The target was a histidine kinase from Halobacteria, possibly a single domain of it.

Target sequence: MGNDTERHVEDVMTASVATISRDATVSEAASTMRDRNISSLLVLGGETGIVTSTDVLEAVAEARDPERTHVEDLMTASVESINVGLRLQEVAAMMTNYGINHLPVRDKDGDYVGIVSSTDLRETIASQSAEQ

Starting minibinder sequence: SNYYFYSIAAVMVQKFRERERKARERAARSGNKEAEREVEELREIADRAEEAFQAGDPDTLLEIIRNNM

Backbone model:
Amino acid sequence: MGNDTERHVEDVMTASVATISRDATVSEAASTMRDRNISSLLVLGGETGIVTSTDVLEAVAEARDPERTHVEDLMTASVESINVGLRLQEVAAMMTNYGINHLPVRDKDGDYVGIVSSTDLRETIASQSAEQ
Amino acid sequence: SNYYFYSIAAVMVQKFRERERKARERAARSGNKEAEREVEELREIADRAEEAFQAGDPDTLLEIIRNNM
Repeated sequence: MGNDTERHVEDVMTASVATISRDATVSEAASTMRDRNISSLLVLGGETGIVTSTDVLEAVAEARDPERTHVEDLMTASVESINVGLRLQEVAAMMTNYGINHLPVRDKDGDYVGIVSSTDLRETIASQSAEQ
Repeated sequence: SNYYFYSIAAVMVQKFRERERKARERAARSGNKEAEREVEELREIADRAEEAFQAGDPDTLLEIIRNNM
């Protein structure tokens, strides 16, 4: 049964899922991230994607027009989702194997319930090490 | 525009400060030199991120993010 190694995605993920349309502007994405104080959004309206605050910052650094650039232009497209019950070790392996830093999380009913990041995993591991 | 930079940069600086705070809590529990060094390293990173934010410098902030997140 459970022990220290059975930490699961739901224990570390960002549980508030904010969504945005792939047709939305980067300006709208930035406003949503600021208003919700979050750094990633689930992109709907086709294949599921993720857009992050880093993507927006890159667009700013490249001097892209935030009113004429759209989420689909910046997002990571066609991301696979993971189950909320997955163990952290399994998620870390997936992120490494696919070269990805964010994964949408679904519950057993198929509903999106969060996003987990590689940073979330690293911070959890650091906390576990300090407890030893 | 500068508004979009500052909005997003503020979110990122807050995340770096949260990492620093959590490290400080870990160091308070353990008290060892490794934990103390982690706090100092994360404080330096957060300070650099905040400086880039205040300077309106997205290139420096991105560099910090890429190297530390």

All structures and effects on binding described here were computed with a model, not measured.

## Step 1: K22N, L62A, M69A

K22N, L62A and M69A together made a poorer predicted binder than the starting design, which remained the running best. The binder's Lys22 had formed a salt bridge with target Glu123, its Leu62 had rested on target Leu57 and Glu58, and its Met69 had grazed target Thr119 and Arg122. The variant could not be placed reliably. Losing the charge pair or the leucine's bulk may have mattered.

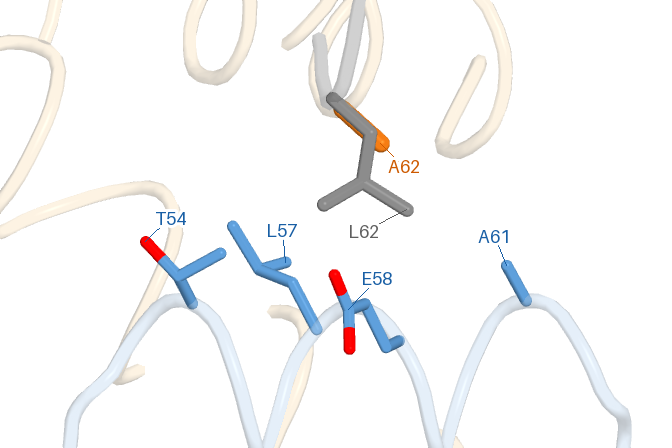
L62A, overlaid on the earlier design's pose near target Leu57 and Glu58, with the old side chain gray, the new one orange and target residues blue. Throughout, dashed lines are the polar contacts of just the one model drawn; the text counts only contacts that most of the models share.

## Step 2: S7Q

S7Q gave a better predicted binder and became the running best. In the binder's first helix, both serine and glutamine lay against target Arg34. The longer side chain may have covered the arginine more fully, but no new contact accounted for the gain.

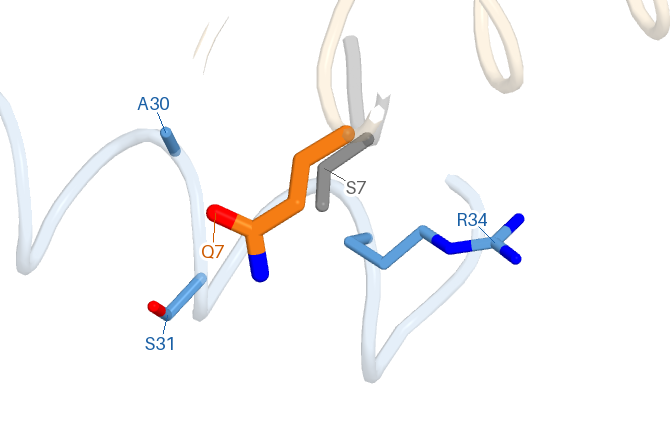
S7Q beside target Ala30, Ser31 and Arg34.

## Step 3: V11W

With V11W, the design was a far poorer predicted binder, and the mutation was dropped. Val11, in the binder's first helix, had sat against target Arg34 and Ser39, whereas the tryptophan variant had no dependable pose. The large ring probably did not fit a space suited to valine.

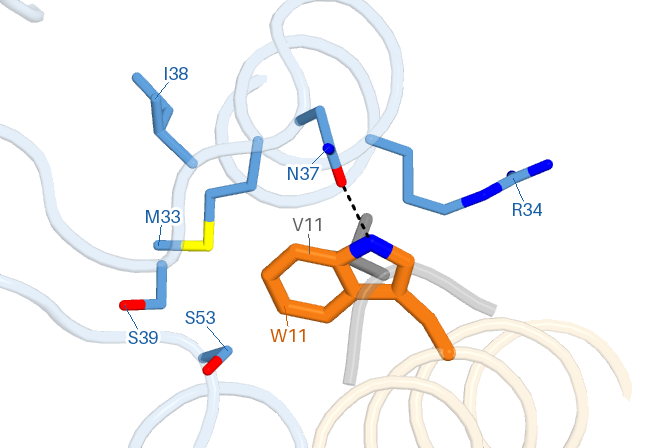
V11W among target Met33, Arg34, Ile38 and Ser39.

## Step 4: M12Q, L61F

Pairing M12Q with L61F produced a poorer predicted binder, so neither was kept. The binder's Gln12 touched target Ser53, as methionine had, and added a hydrogen bond to it. Phe61, in the binder's third helix, stayed on target Leu57. Nearby, binder Pro58 lost target Val60, while binder Arg66 settled against target Glu58. The extra hydrogen bond may not have repaid the cost of shielding a polar group from water.

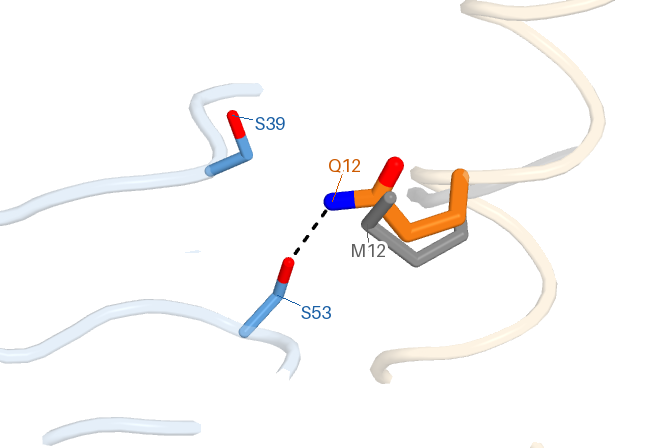
M12Q near target Ser39 and Ser53.

## Step 5: S1I, I8L, Q14T

The variant with S1I, I8L and Q14T was a poorer predicted binder and was set aside. Binder position 1 made no lasting contact either way, and Thr14 lost glutamine's faint touch on target Asn37. Leu8 met the same target residues as isoleucine: Ala30, Met33, Ser53, Val56 and Leu57. However, binder Met12 left target Ser53, and binder Pro58 left target Val60 and Ala61. Leucine's different branching may have unsettled these neighbors, though it was not tested alone.

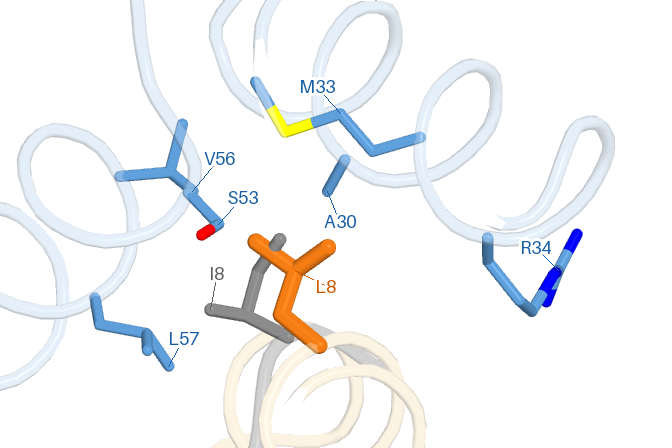
I8L among target Ala30, Met33, Ser53, Val56 and Leu57.

## Step 6: V11A, N68D

V11A and N68D yielded a much poorer predicted binder, leaving the running best unchanged. No trustworthy pose emerged. Alanine offered less surface than the binder's Val11 had laid on target Arg34 and Ser39, while binder Asn68 had only brushed target Arg122. Lost packing at position 11 was a plausible cause, though the new negative charge could have contributed.

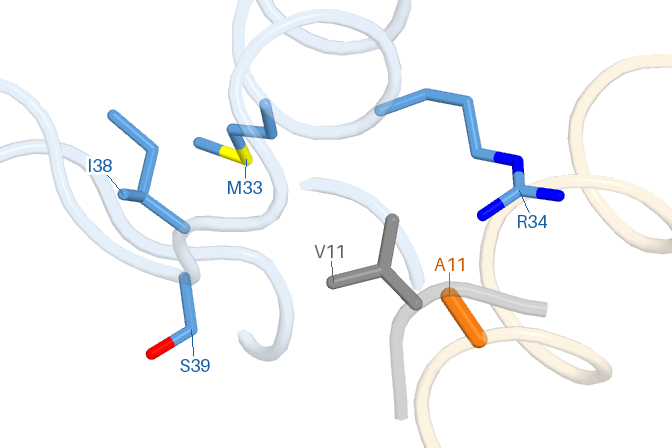
V11A near target Met33, Arg34, Ile38 and Ser39.

## Step 7: M69Q

A better predicted binder came from M69Q, which was carried forward. The binder's terminal residue kept its backbone hydrogen bond to target Arg122, and the glutamine added a hydrogen bond to target Asn101. An amide probably suited this polar patch better than methionine did. Elsewhere, binder Met12 gained target Thr54 and Leu57, while binder Ile8 lost target Ala30.

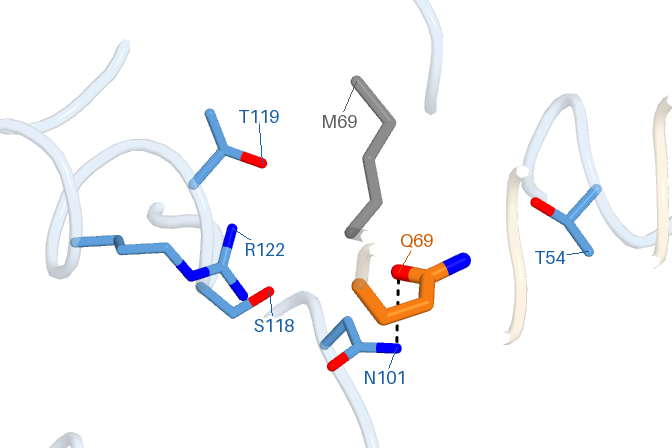
M69Q with target Asn101, Ser118 and Arg122.

## Step 8: R66K

R66K left the design about as good a predicted binder as the running best and was not adopted. In the binder's third helix, lysine formed the same salt bridge to target Glu58 that arginine had, so the two appeared interchangeable.

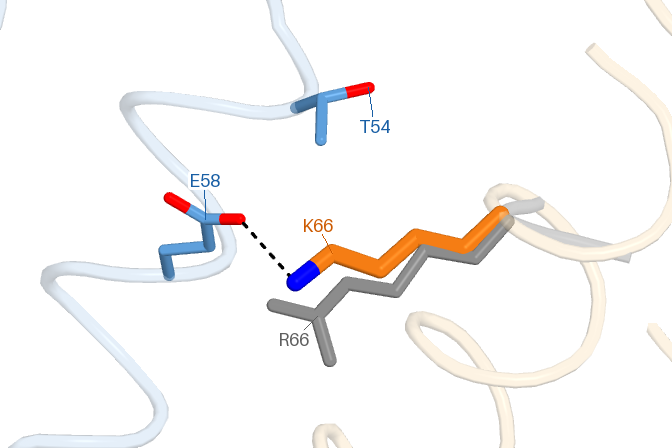
R66K beside target Thr54 and Glu58.

## Step 9: L62Q, R66A

Combining L62Q and R66A made a far poorer predicted binder, and both were discarded. The binder's Leu62 had covered target Leu57 and Glu58, and its Arg66 had paired with that glutamate. The variant's placement was uncertain. A polar glutamine would be an awkward partner for the target's leucine, and alanine could form no salt bridge, but the two effects were not separated.

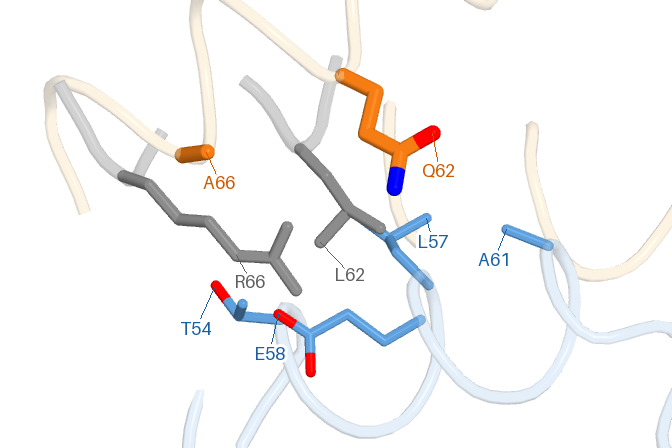
L62Q and R66A near target Thr54, Leu57, Glu58 and Ala61.

## Step 10: I8E, Q14I, L62F

After I8E, Q14I and L62F, the design was a much poorer predicted binder, and the running best stood. The model found no reliable pose. The binder's Ile8 had nestled among target Met33, Ser53, Val56 and Leu57, a largely nonpolar site where a buried glutamate would probably be costly. The larger Phe62 might also have crowded target Leu57 and Glu58. Binder Gln14 had only skimmed target Asn37.

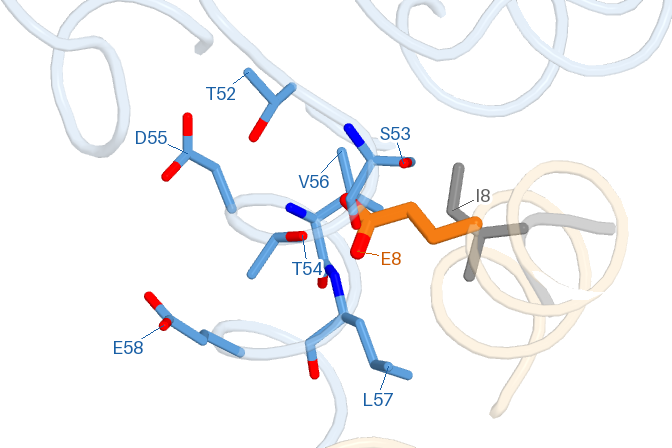
I8E, overlaid on the earlier design's pose, near target Ser53, Asp55, Val56 and Leu57.

## Step 11: M12L

M12L made neither a better nor a poorer predicted binder and was not retained. Leucine kept methionine's contacts with target Ser53 and Leu57 but missed Thr54. Binder Val11 picked up target Ser39, and binder Pro58 lost target Val60. Another nonpolar side chain of similar size seemed to serve equally well.

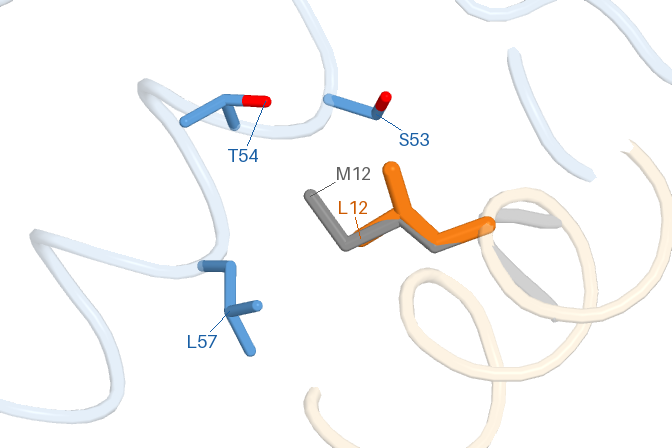
M12L against target Ser53, Thr54 and Leu57.

## Step 12: Y4V, I8V

Y4V with I8V gave a better predicted binder, the new running best. The binder's Tyr4 had been resting only on target Pro66, whereas Val4 also reached target Ser27, Ala30 and Val60. Val8 kept target Val56 and Leu57, gave up Met33 and Ser53, and gained Ala30.

Along the same helix, binder Gln7 met target Ala30, and binder Val11 lay on target Ser39. Binder Arg19 came against target Glu123 and no longer sat close to the like charge of target Arg122. The smaller side chains may together have let the helix seat more snugly.

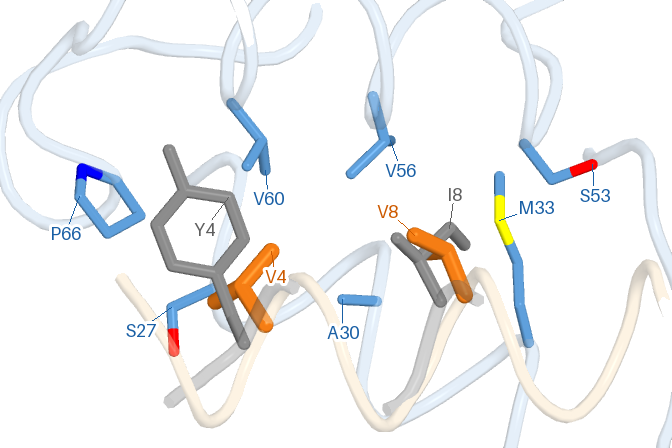
Y4V and I8V with target Ser27, Ala30, Val56, Val60 and Pro66.

## Step 13: V11D, M12A, S30I

V11D, M12A and S30I resulted in a poorer predicted binder and were not kept. The binder's Asp11 only grazed target Ser39 and Ser53, losing valine's packing on Arg34 and Ser39 and forming no salt bridge. Ala12 gave up methionine's hold on target Ser53, Thr54 and Leu57, while Ile30 touched target Ala130 just as serine had. Binder Val4, Ala10 and Arg19 also lost contacts. Stripping nonpolar surface from the first helix was the likeliest explanation.

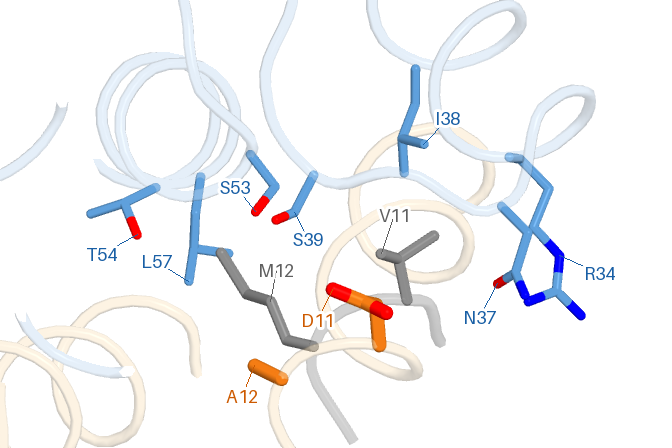
V11D and M12A near target Arg34, Ser39, Ser53, Thr54 and Leu57.

## Step 14: R19M, K22R, I65V

The combination of R19M, K22R and I65V was a better predicted binder and took over as the running best. The binder's Met19 stayed on target Thr119 but gave up arginine's salt bridge with Glu123, which binder Arg22 still paired with, as lysine had. Val65 sat on target Thr54, where isoleucine had made only glancing contact with Thr54 and Leu57.

Binder Lys15 also gained a hydrogen bond to target Ser39 and binder Arg66 packed against target Glu58, while binder Pro58 left target Leu57. Less positive charge near target Arg122 or a closer fit of the third helix may have helped; no single mutation could be credited.

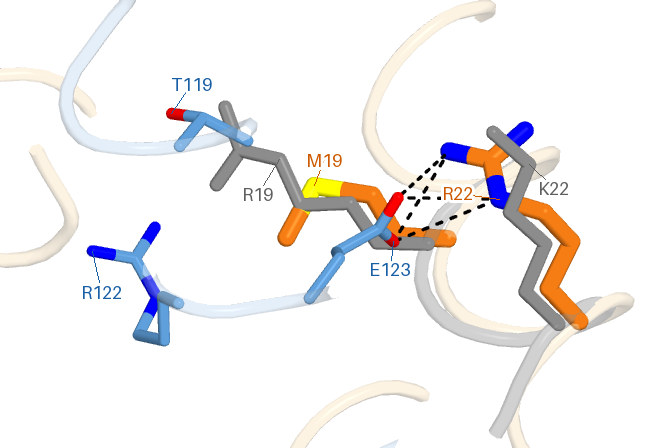
R19M and K22R with target Thr119, Arg122 and Glu123.

## Step 15: L61Q

L61Q made a poorer predicted binder, so the leucine stayed. Glutamine still touched target Leu57, but its polar amide was probably a worse match for that hydrophobic side chain. Binder Met12 also lost target Thr54, while binder Ser1 gained target Pro66.

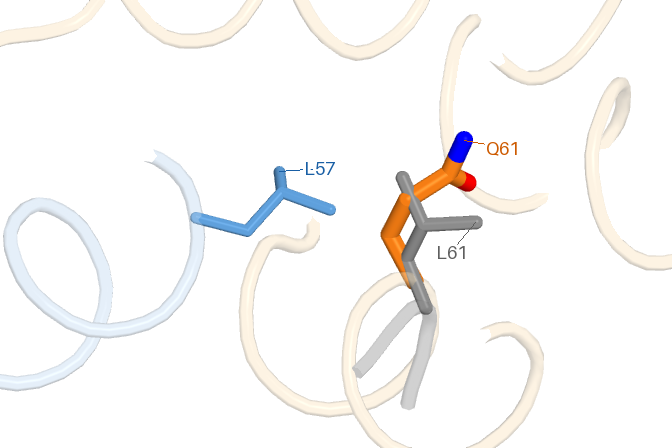
L61Q beside target Leu57.

## Step 16: V65A, R66N

With V65A and R66N, the design was a comparable predicted binder, and the running best was unchanged. The binder's Ala65 scarcely reached target Thr54, and its Asn66 lost the salt bridge and packing with target Glu58. The hydrogen bond from binder Lys15 to target Ser39 also disappeared. These contacts apparently contributed little, perhaps because exposed polar pairs compete with water.

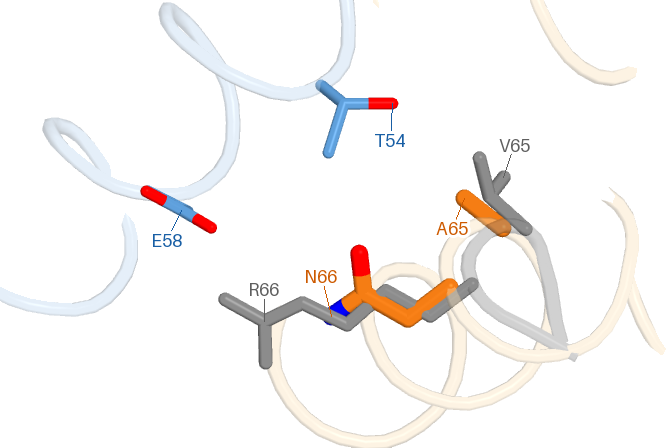
V65A and R66N near target Thr54 and Glu58.

## Step 17: V11I, E38G, P58R

V11I, E38G and P58R produced a far poorer predicted binder and were dropped. The binder's Ile11 kept target Arg34 but traded Ser39 for Met33, and its Arg58 hardly touched target Val60 and Ala61, where proline had packed. Binder position 38 remained marginal to target Ala126, though glycine could have destabilized the second helix.

The whole pose shifted: binder Val4 and Gln7 left target Ala30, and Val4 also left target Ser27, while binder Met19, Arg22 and Arg26 leaned onto target Glu123. Added bulk at position 11 or 58 may have displaced the binder.

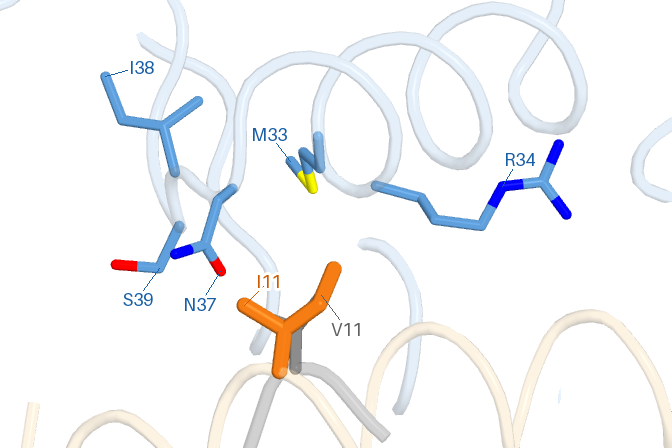
V11I among target Met33, Arg34, Ile38 and Ser39.

## Step 18: F5L, P58K, Q69H

A much poorer predicted binder followed from F5L, P58K and Q69H, and none was adopted. The binder's Leu5 kept target Val60 but lost phenylalanine's contact with Leu57, while its Lys58 still lay on target Val60 and Ala61. His69 lost the hydrogen bonds to target Asn101 and Arg122, retaining only faint contact. Binder Leu61 also left target Leu57, and binder Lys15 and Arg66 lost interactions. Both the uncovering of target Leu57 and the loosened binder terminus could have contributed.

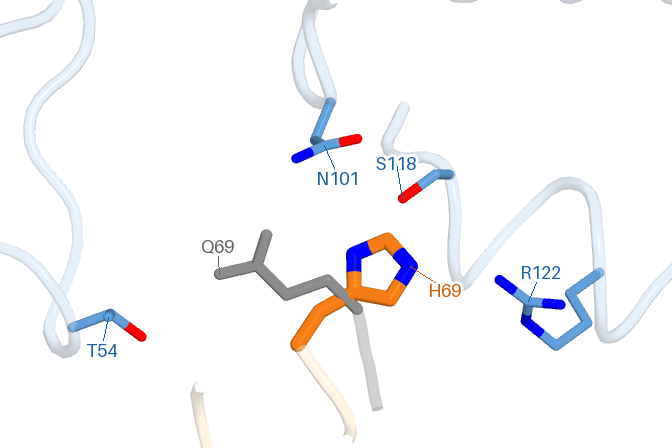
Q69H near target Thr54, Asn101, Ser118 and Arg122.

## Step 19: V4A, M12I

V4A and M12I gave an essentially equivalent predicted binder and were not carried forward. The binder's Ala4 kept only target Pro66, losing Ser27, Ala30 and Val60, and its Ile12 kept only target Ser53. Binder Gln7 newly rested on target Ser31. The contacts did not explain why the reduced packing cost so little.

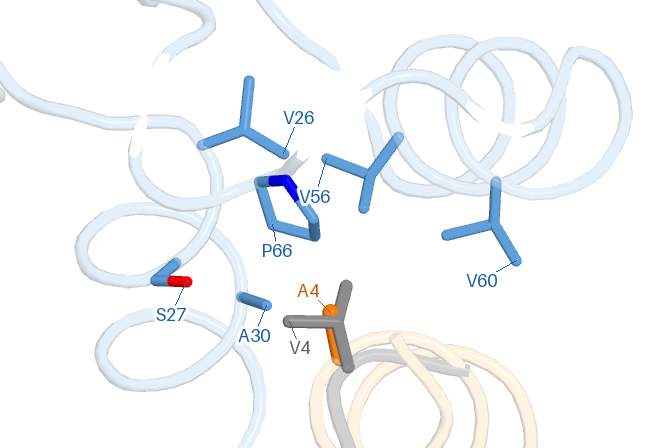
V4A near target Ser27, Ala30, Val60 and Pro66.

## The resulting design

The overall best came from step 14 and carried Y4V, S7Q, I8V, R19M, K22R, I65V and M69Q. It was a far better predicted binder than the starting design, with a confidently modelled interface.

Final sequence: SNYVFYQVAAVMVQKFREMERRARERAARSGNKEAEREVEELREIADRAEEAFQAGDPDTLLEIVRNNQ

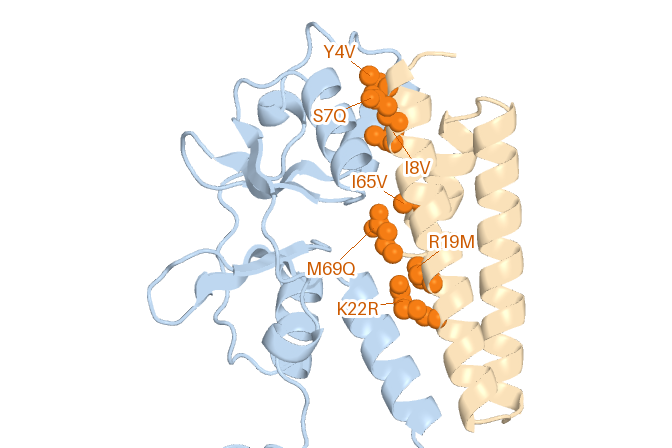
The whole final complex, with the target pale blue, the binder pale orange and side chains that differ from the start as orange spheres.

## What the predictions favored

The predictions favored nonpolar cover for target Ala30, Val56, Leu57, Val60 and Ala61. On the binder, this came from small side chains at positions 4 and 8, supported by Phe5, Pro58, Leu61 and Leu62. Valine was preferred at binder position 11, against target Arg34 and Ser39, while position 12 accepted methionine, leucine or isoleucine near target Ser53.

Around that core, they favored glutamine at binder position 7, beside target Ser31 and Arg34, and at position 69, hydrogen bonding to target Asn101. The best design also set Met19 on target Thr119 and paired Arg22 with target Glu123, though neither was tested alone. The binder's salt bridge to target Glu58 appeared dispensable.

The changes most clearly disfavored were a bulky ring at binder position 11 and a polar side chain at 61. Combined mutations also argued, less directly, against any other replacement tried for binder Val11, charge at positions 8 or 58, and giving up Leu62.